# Substitutions in a minibinder against Clostridium Prp

The target was the ribosomal processing cysteine protease Prp from Clostridium.

Target sequence: MIEAIFKKKNENIVSFKIEGHAGFDEYNKDIVCSAVSAISQTTLIGILEVLNIHAEYRIVDGFLSLSIEEKTMEDIKSCQVLLHTMLLGLRSMEQGYRDYINVREEEV

Starting binder sequence: SEYKRKVSIFGALNISELEKLMAKHPFSDDTKKLQNELLGVLAALRDEVDGMTREEILALLVAVMVLVAKIVNSAGEAQEEAKRASQ

Co-folded model of the target and the binder:
């Protein structure tokens, strides 16, 4: 099962973490993992390469995280369209794939 | 800047695994339409990004995420319908 955790300060997403997936031997597990990877990588590109915000991030096997918690409020706000799109996309998938992905939001 | 964005978008937008998995199970015309829309967005990001504003690029990235989620959900719905029909 993939676990996705979004940390929020009020309405602003300031970090996310995705973990719990490595090998694939089932179609639904493979397609969910590939979609989560595509959505999260697109968010990283938008923040790091398009907005040029030097977010703190880590990518290793079975684990992906990004944080803008230490950035200015201006930078945090500029990332919200991308971060909320990611959250809503993963929640939409969670409704159709409940055994494969779990999404949580936590106030910090 | 635009040059770096073009290179990074190609290197980081690797959805070929998702495309291969969906190609094994093309379930409906609606899912195929969503796949074609995604391919068009990715082609624009690959080929035309140098002529786009930052806001245009961000809108396409949002579209990628929305379309990926829609495609996977559409494929899952078709799979569940086929499973129920076989019971």
């Amino acid at each position: 099962m993939i676990e996705a955790i979004f940390k929020k300060k009020n309405e602003n997403i300031v970090s996310f973490k995705i973990e719990g997936h490595a090998g694939f031997d089932e179609y639904n597990k493979d397609i969910v993992c590939s979609a989560v990877s595509a959505i999260s990588q697109t968010t990283l590109i938008g923040i790091l390469e398009v907005l040029n915000i030097h977010a703190e991030y880590r990518i290793v096997d079975g684990f992906l995280s990004l944080s803008i918690e230490e950035k200015t409020m201006e930078d945090i706000k500029s990332c919200q369209v991308l971060l909320h799109t990611m959250l809503l996309g993963l929640r939409s998938m969670e409704q159709g794939y409940r055994d494969y992905i779990n999404v949580r939001e936590e106030e910090v | 800047s635009e040059y770096k964005r073009k290179v990074s978008i190609f290197g980081a937008l690797n959805i070929s695994e998702l495309e291969k998995l969906m190609a094994k199970h093309p379930f409906s015309d609606d899912t195929k339409k969503l796949q074609n829309e995604l391919l068009g967005v990715l082609a624009a990001l690959r080929d035309e990004v140098d002529g786009m504003t930052r806001e245009e690029i961000l809108a396409l990235l949002v579209a990628v995420m929305v379309l990926v989620a829609k495609i996977v959900n559409s494929a899952g719905e078709a799979q569940e319908e086929a499973k129920r029909a076989s019971q």

All structures were predicted, and every judgment of binding was computed from them rather than measured.

## 1. G76Y

G76, in binder helix 3, made a backbone hydrogen bond to target Y97. Tyrosine here was expected to help, and the mutant became the parent sequence. Y76 kept that bond, lay against target G96 and Y97, and hydrogen-bonded to the G96 backbone. Its ring probably covered surface that glycine had left open.

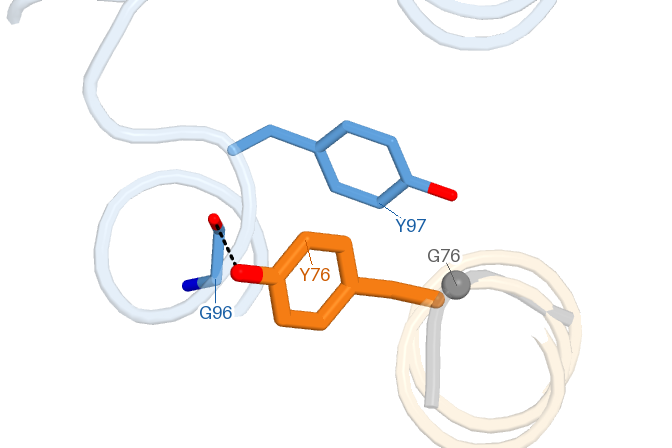
G76Y beside target G96 and Y97, with the old residue in gray, the new in orange and the target's in blue. Dashes in these pictures mark polar contacts in a single prediction; some don't hold up in repeat predictions, and the text doesn't count them.

## 2. N14H and D29P

N14 in binder helix 1 grazed target A38, while D29 in helix 2 had no lasting target contact. Together the substitutions were expected to help greatly, and both entered the parent sequence. H14 rested against A38 and hydrogen-bonded to target Q41, while P29 stayed off the interface. Binder K24 and H25 gained polar bonds to target D30. Histidine may have fitted better, but neither substitution was tested alone.

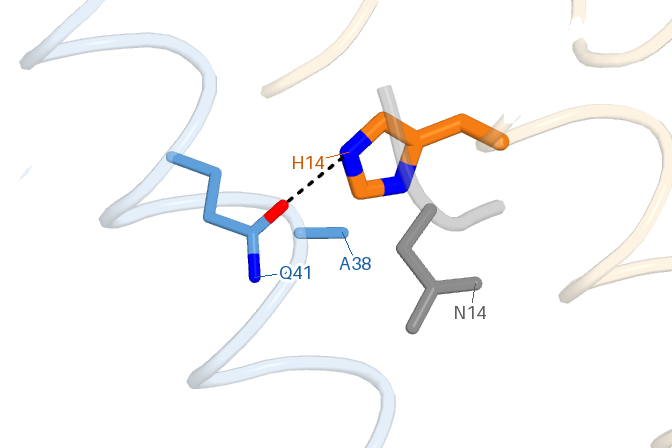
N14H with target A38 and Q41.

## 3. L58K and A75L

In binder helix 3, L58 contacted target V50 and L51, and A75 brushed target Y27, I31 and Y97. This pair was expected to hurt severely. The mutant could not be placed reliably on the target. A charge facing a nonpolar patch was a plausible cause, although the larger L75 may have contributed.

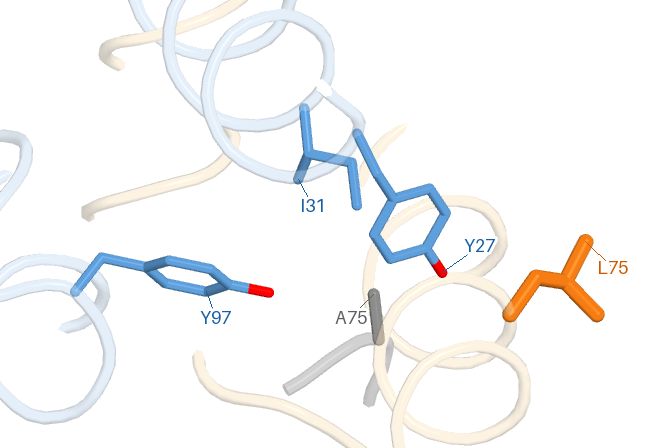
A75L with target Y27, I31 and Y97, the mutant superimposed on the parent's pose.

## 4. V7F and V66F

V7 in binder helix 1 met target I45, and V66 in helix 3 lightly touched target T85. The phenylalanines were expected to hurt badly. Each contacted the same partner, but binder K24 and H25 lost their bonds to target D30. Added bulk at either site may have shifted the binder.

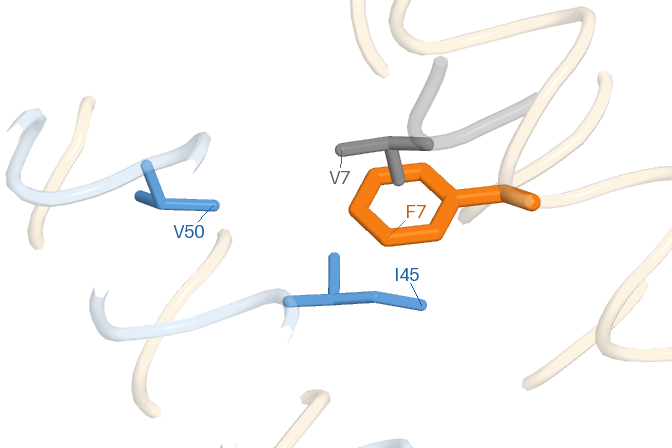
V7F near target I45 and V50.

## 5. K24M and P26A

K24 in binder helix 1 formed a salt bridge with target D30, and P26 in the following loop skimmed target Y27. Predicted binding hardly changed, so the parent sequence was retained. M24 and A26 touched those partners only faintly, suggesting that the salt bridge was dispensable.

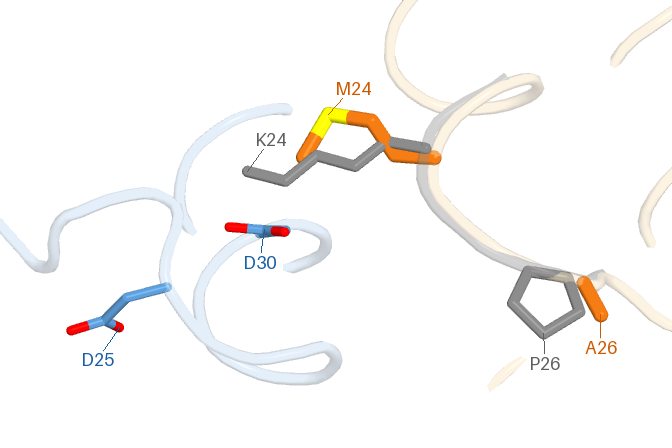
K24M and P26A with target D25 and D30.

## 6. V68A

V68 in binder helix 3 sat against target A35 and I39. Alanine was expected neither to help nor to hurt. A68 still reached I39 but lost A35, so valine's extra bulk seemed unnecessary.

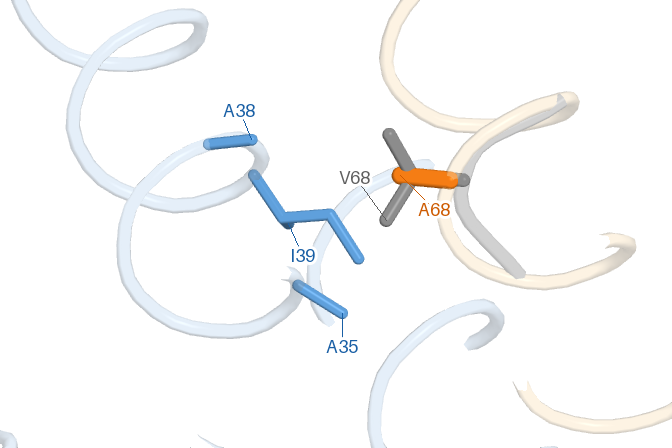
V68A facing target A35, A38 and I39.

## 7. R54W

R54 in binder helix 3 contacted target V50 and hydrogen-bonded to its backbone. Little difference was expected from tryptophan. W54 lay against target L51 instead, and this nonpolar contact may have offset the lost bond.

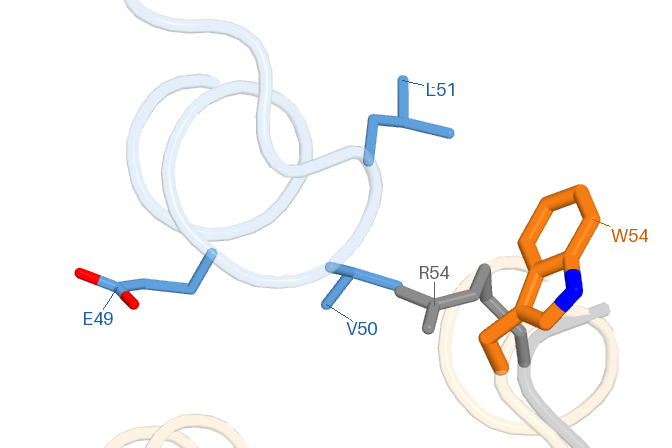
R54W near target E49, V50 and L51.

## 8. V72L and Y76F

In binder helix 3, V72 touched target I31, M93 and Y97, while Y76 covered target G96 and Y97. The expected effect was neutral. L72 additionally reached target V32 and A35, and F76 preserved tyrosine's contacts. The hydroxyl appeared unnecessary, and the added contacts brought no evident net benefit.

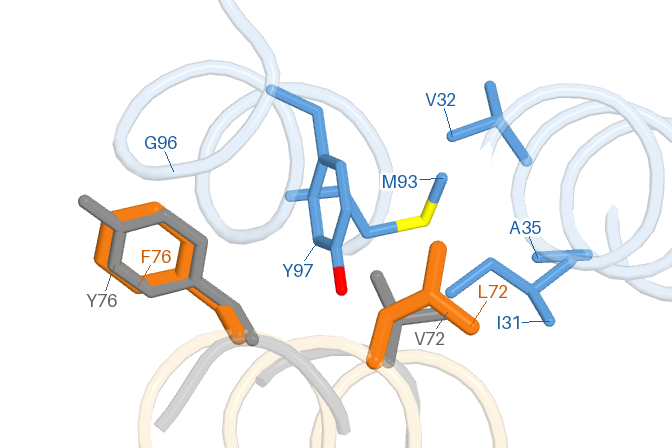
V72L and Y76F among target I31, V32, A35, M93, G96 and Y97.

## 9. Y3N

Y3, early in binder helix 1, leaned on target E49 and V50. On its own, this substitution was expected to hurt greatly. N3 held no persistent contact, and binder K6, V7 and F10 lost interactions with target E49, I45 and Q41, respectively. The large ring probably anchored this end of the helix in a way that short, polar asparagine could not.

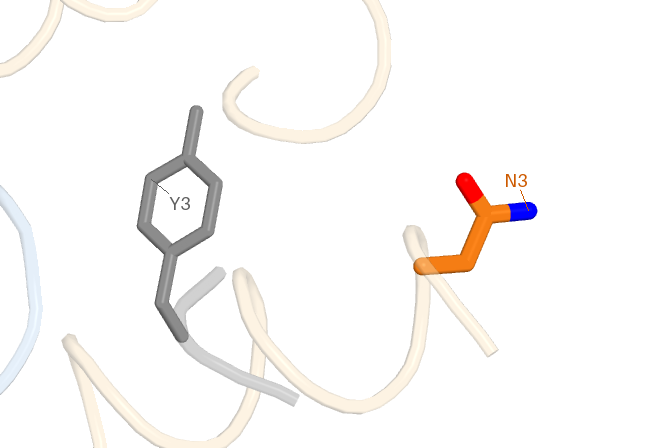
Y3N, with the parent binder superimposed on the mutant's pose.

## 10. L61T

L61 in binder helix 3 contacted target T42 and I45. Threonine left predicted binding about level. T61 retained only T42, and binder V7 also lost I45, suggesting that close coverage of I45 was not essential.

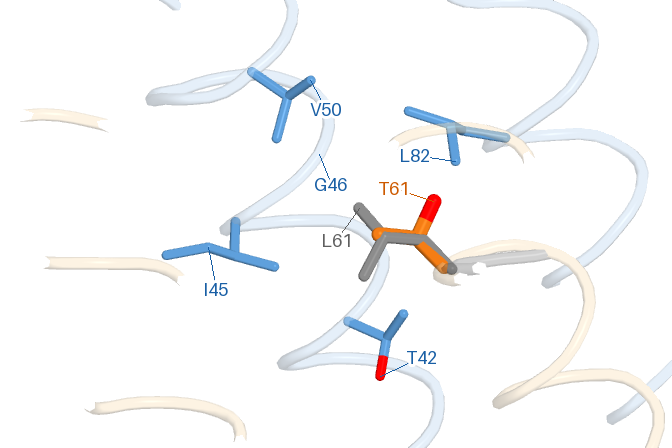
L61T with target T42, I45, G46, V50 and L82.

## 11. H14L

H14 in binder helix 1 touched target A38 and Q41, hydrogen-bonding to the latter. No appreciable change was expected with leucine. L14 kept only the A38 contact, so filling the space beside that small residue may have mattered more than the hydrogen bond.

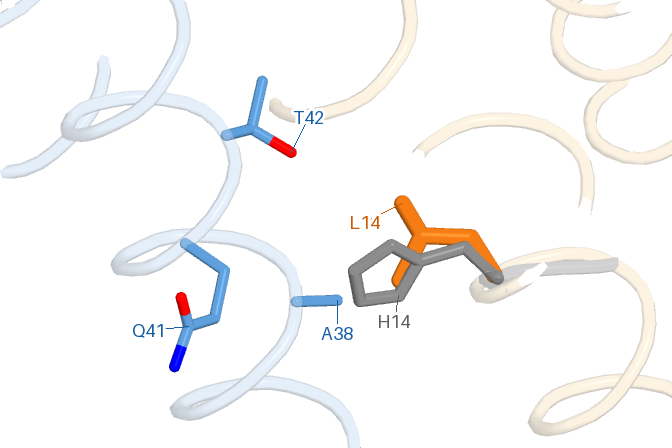
H14L beside target A38, Q41 and T42.

## 12. V68A and Y76H

In binder helix 3, V68 met target A35 and I39, and Y76 met target G96 and Y97. The mutant was expected to bind much like the parent sequence. A68 again kept I39, while H76 covered both of tyrosine's partners and hydrogen-bonded to the G96 backbone. A smaller ring apparently sufficed.

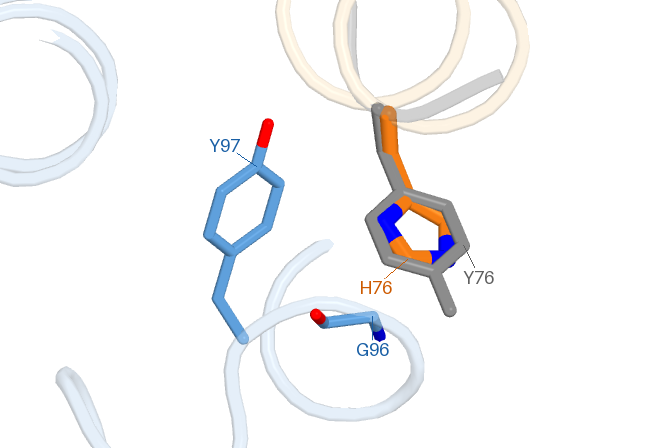
Y76H against target G96 and Y97.

## 13. H14D and Y76G

Binder H14 engaged target A38 and Q41 from helix 1, and Y76 engaged target G96 and Y97 from helix 3. Replacing both was expected to hurt severely. D14 made no stable contact, and G76 kept only the backbone bond to Y97. Glycine had already proved less favorable, and a short, charged aspartate probably suited A38 poorly, but their shares were not separated.

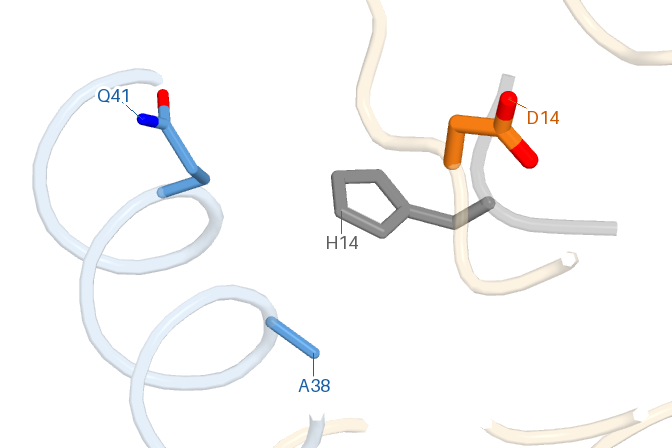
H14D with target A38 and Q41.

## 14. H14N and Y76G

These substitutions restored the binder's starting residues, removing H14 from target A38 and Q41 and Y76 from target G96 and Y97. They were expected to hurt greatly. N14 merely grazed target S37 and Q41, G76 retained just its backbone bond, and binder Y3 and K6 lost their hold on target E49. P29 alone apparently could not sustain the earlier gains.

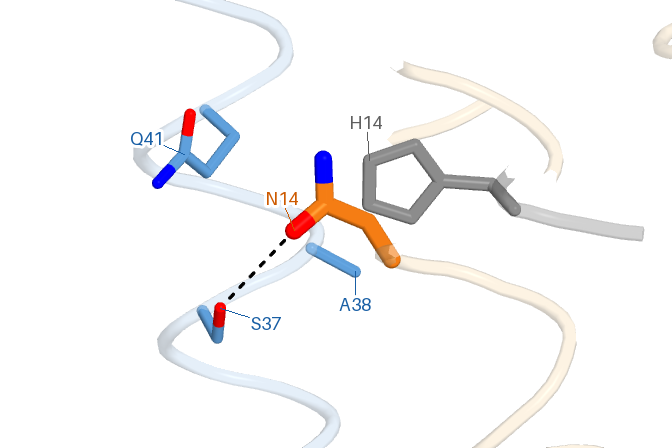
H14N near target S37, A38 and Q41.

## 15. Y76M and Q79L

Late in binder helix 3, Y76 covered target G96 and Y97, while Q79 touched target Y27 and hydrogen-bonded to target N28. The pair was expected to make little difference. M76 and L79 preserved the packing without the hydrogen bonds, suggesting that position 76 did not require a ring.

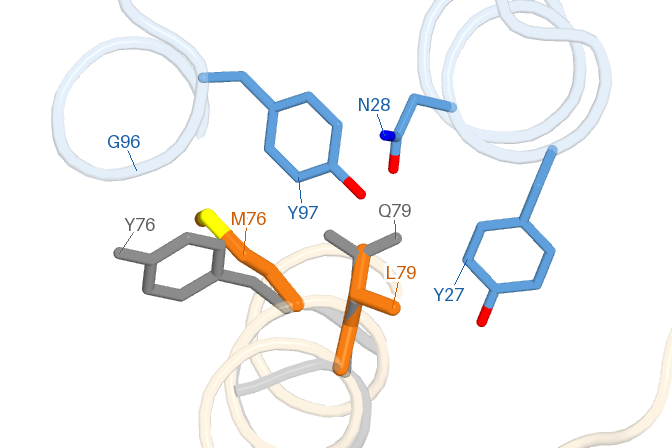
Y76M and Q79L with target Y27, N28, G96 and Y97.

## 16. P26I

P26, in the loop after binder helix 1, made glancing contact with target Y27. Isoleucine was expected to hurt badly. I26 touched Y27 just as lightly, yet distant binder Y3 and K6 lost contacts with target E49. Local contacts did not explain the result. Since alanine had been tolerated alongside K24M, the branched side chain may have distorted the loop.

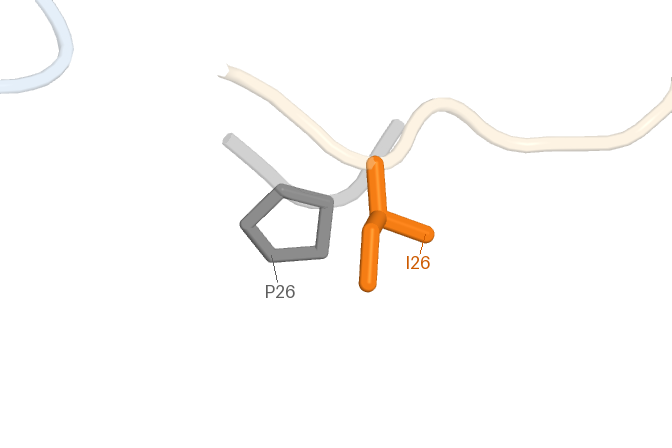
P26I, with no target residue near enough to be drawn.

## 17. L21Y

L21 in binder helix 1 rested on target D30. With tyrosine, expected binding stayed essentially the same. Y21 kept D30, reached target I31 and hydrogen-bonded to its backbone, but binder F27 lost I31. The gain and loss may have cancelled.

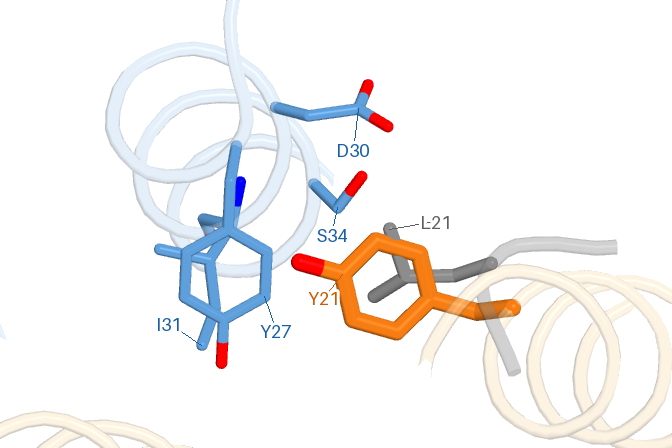
L21Y among target Y27, D30, I31 and S34.

## Best design and interface preferences

Mutant 2, carrying N14H, D29P and G76Y, was the best design and was predicted to bind far better than the starting sequence, with a confidently modelled interface.

Final binder sequence: SEYKRKVSIFGALHISELEKLMAKHPFSPDTKKLQNELLGVLAALRDEVDGMTREEILALLVAVMVLVAKIVNSAYEAQEEAKRASQ

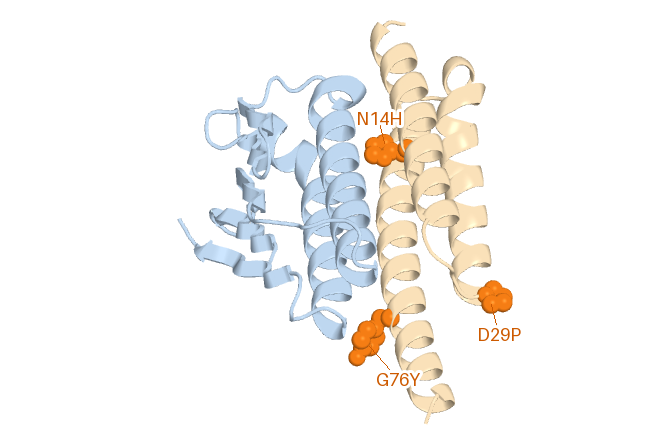
The final complex, with the target in pale blue, the binder in pale orange and the side chains from N14H, D29P and G76Y as orange spheres.

The predictions favored a binder anchored through helices 1 and 3. Binder position 3 favored tyrosine over asparagine against target E49 and V50. Position 14 suited histidine or leucine, both of which reached target A38. Position 76 called for a side chain large enough to cover target G96 and Y97: tyrosine or, in double mutants, phenylalanine, histidine or methionine. Nonpolar binder F10, L58, M65 and V72 supplied much of the remaining interface, although F10 and M65 were never varied.

Individual polar bonds from binder positions 14, 24, 54 and 79 appeared replaceable, positions 61 and 68 tolerated smaller residues, and extra contacts at 21 and 72 brought no predicted gain. The predictions argued against asparagine at 3, isoleucine at 26 and glycine at 76, especially with aspartate or asparagine at 14. They also disfavored lysine at 58 combined with leucine at 75, and paired phenylalanines at 7 and 66.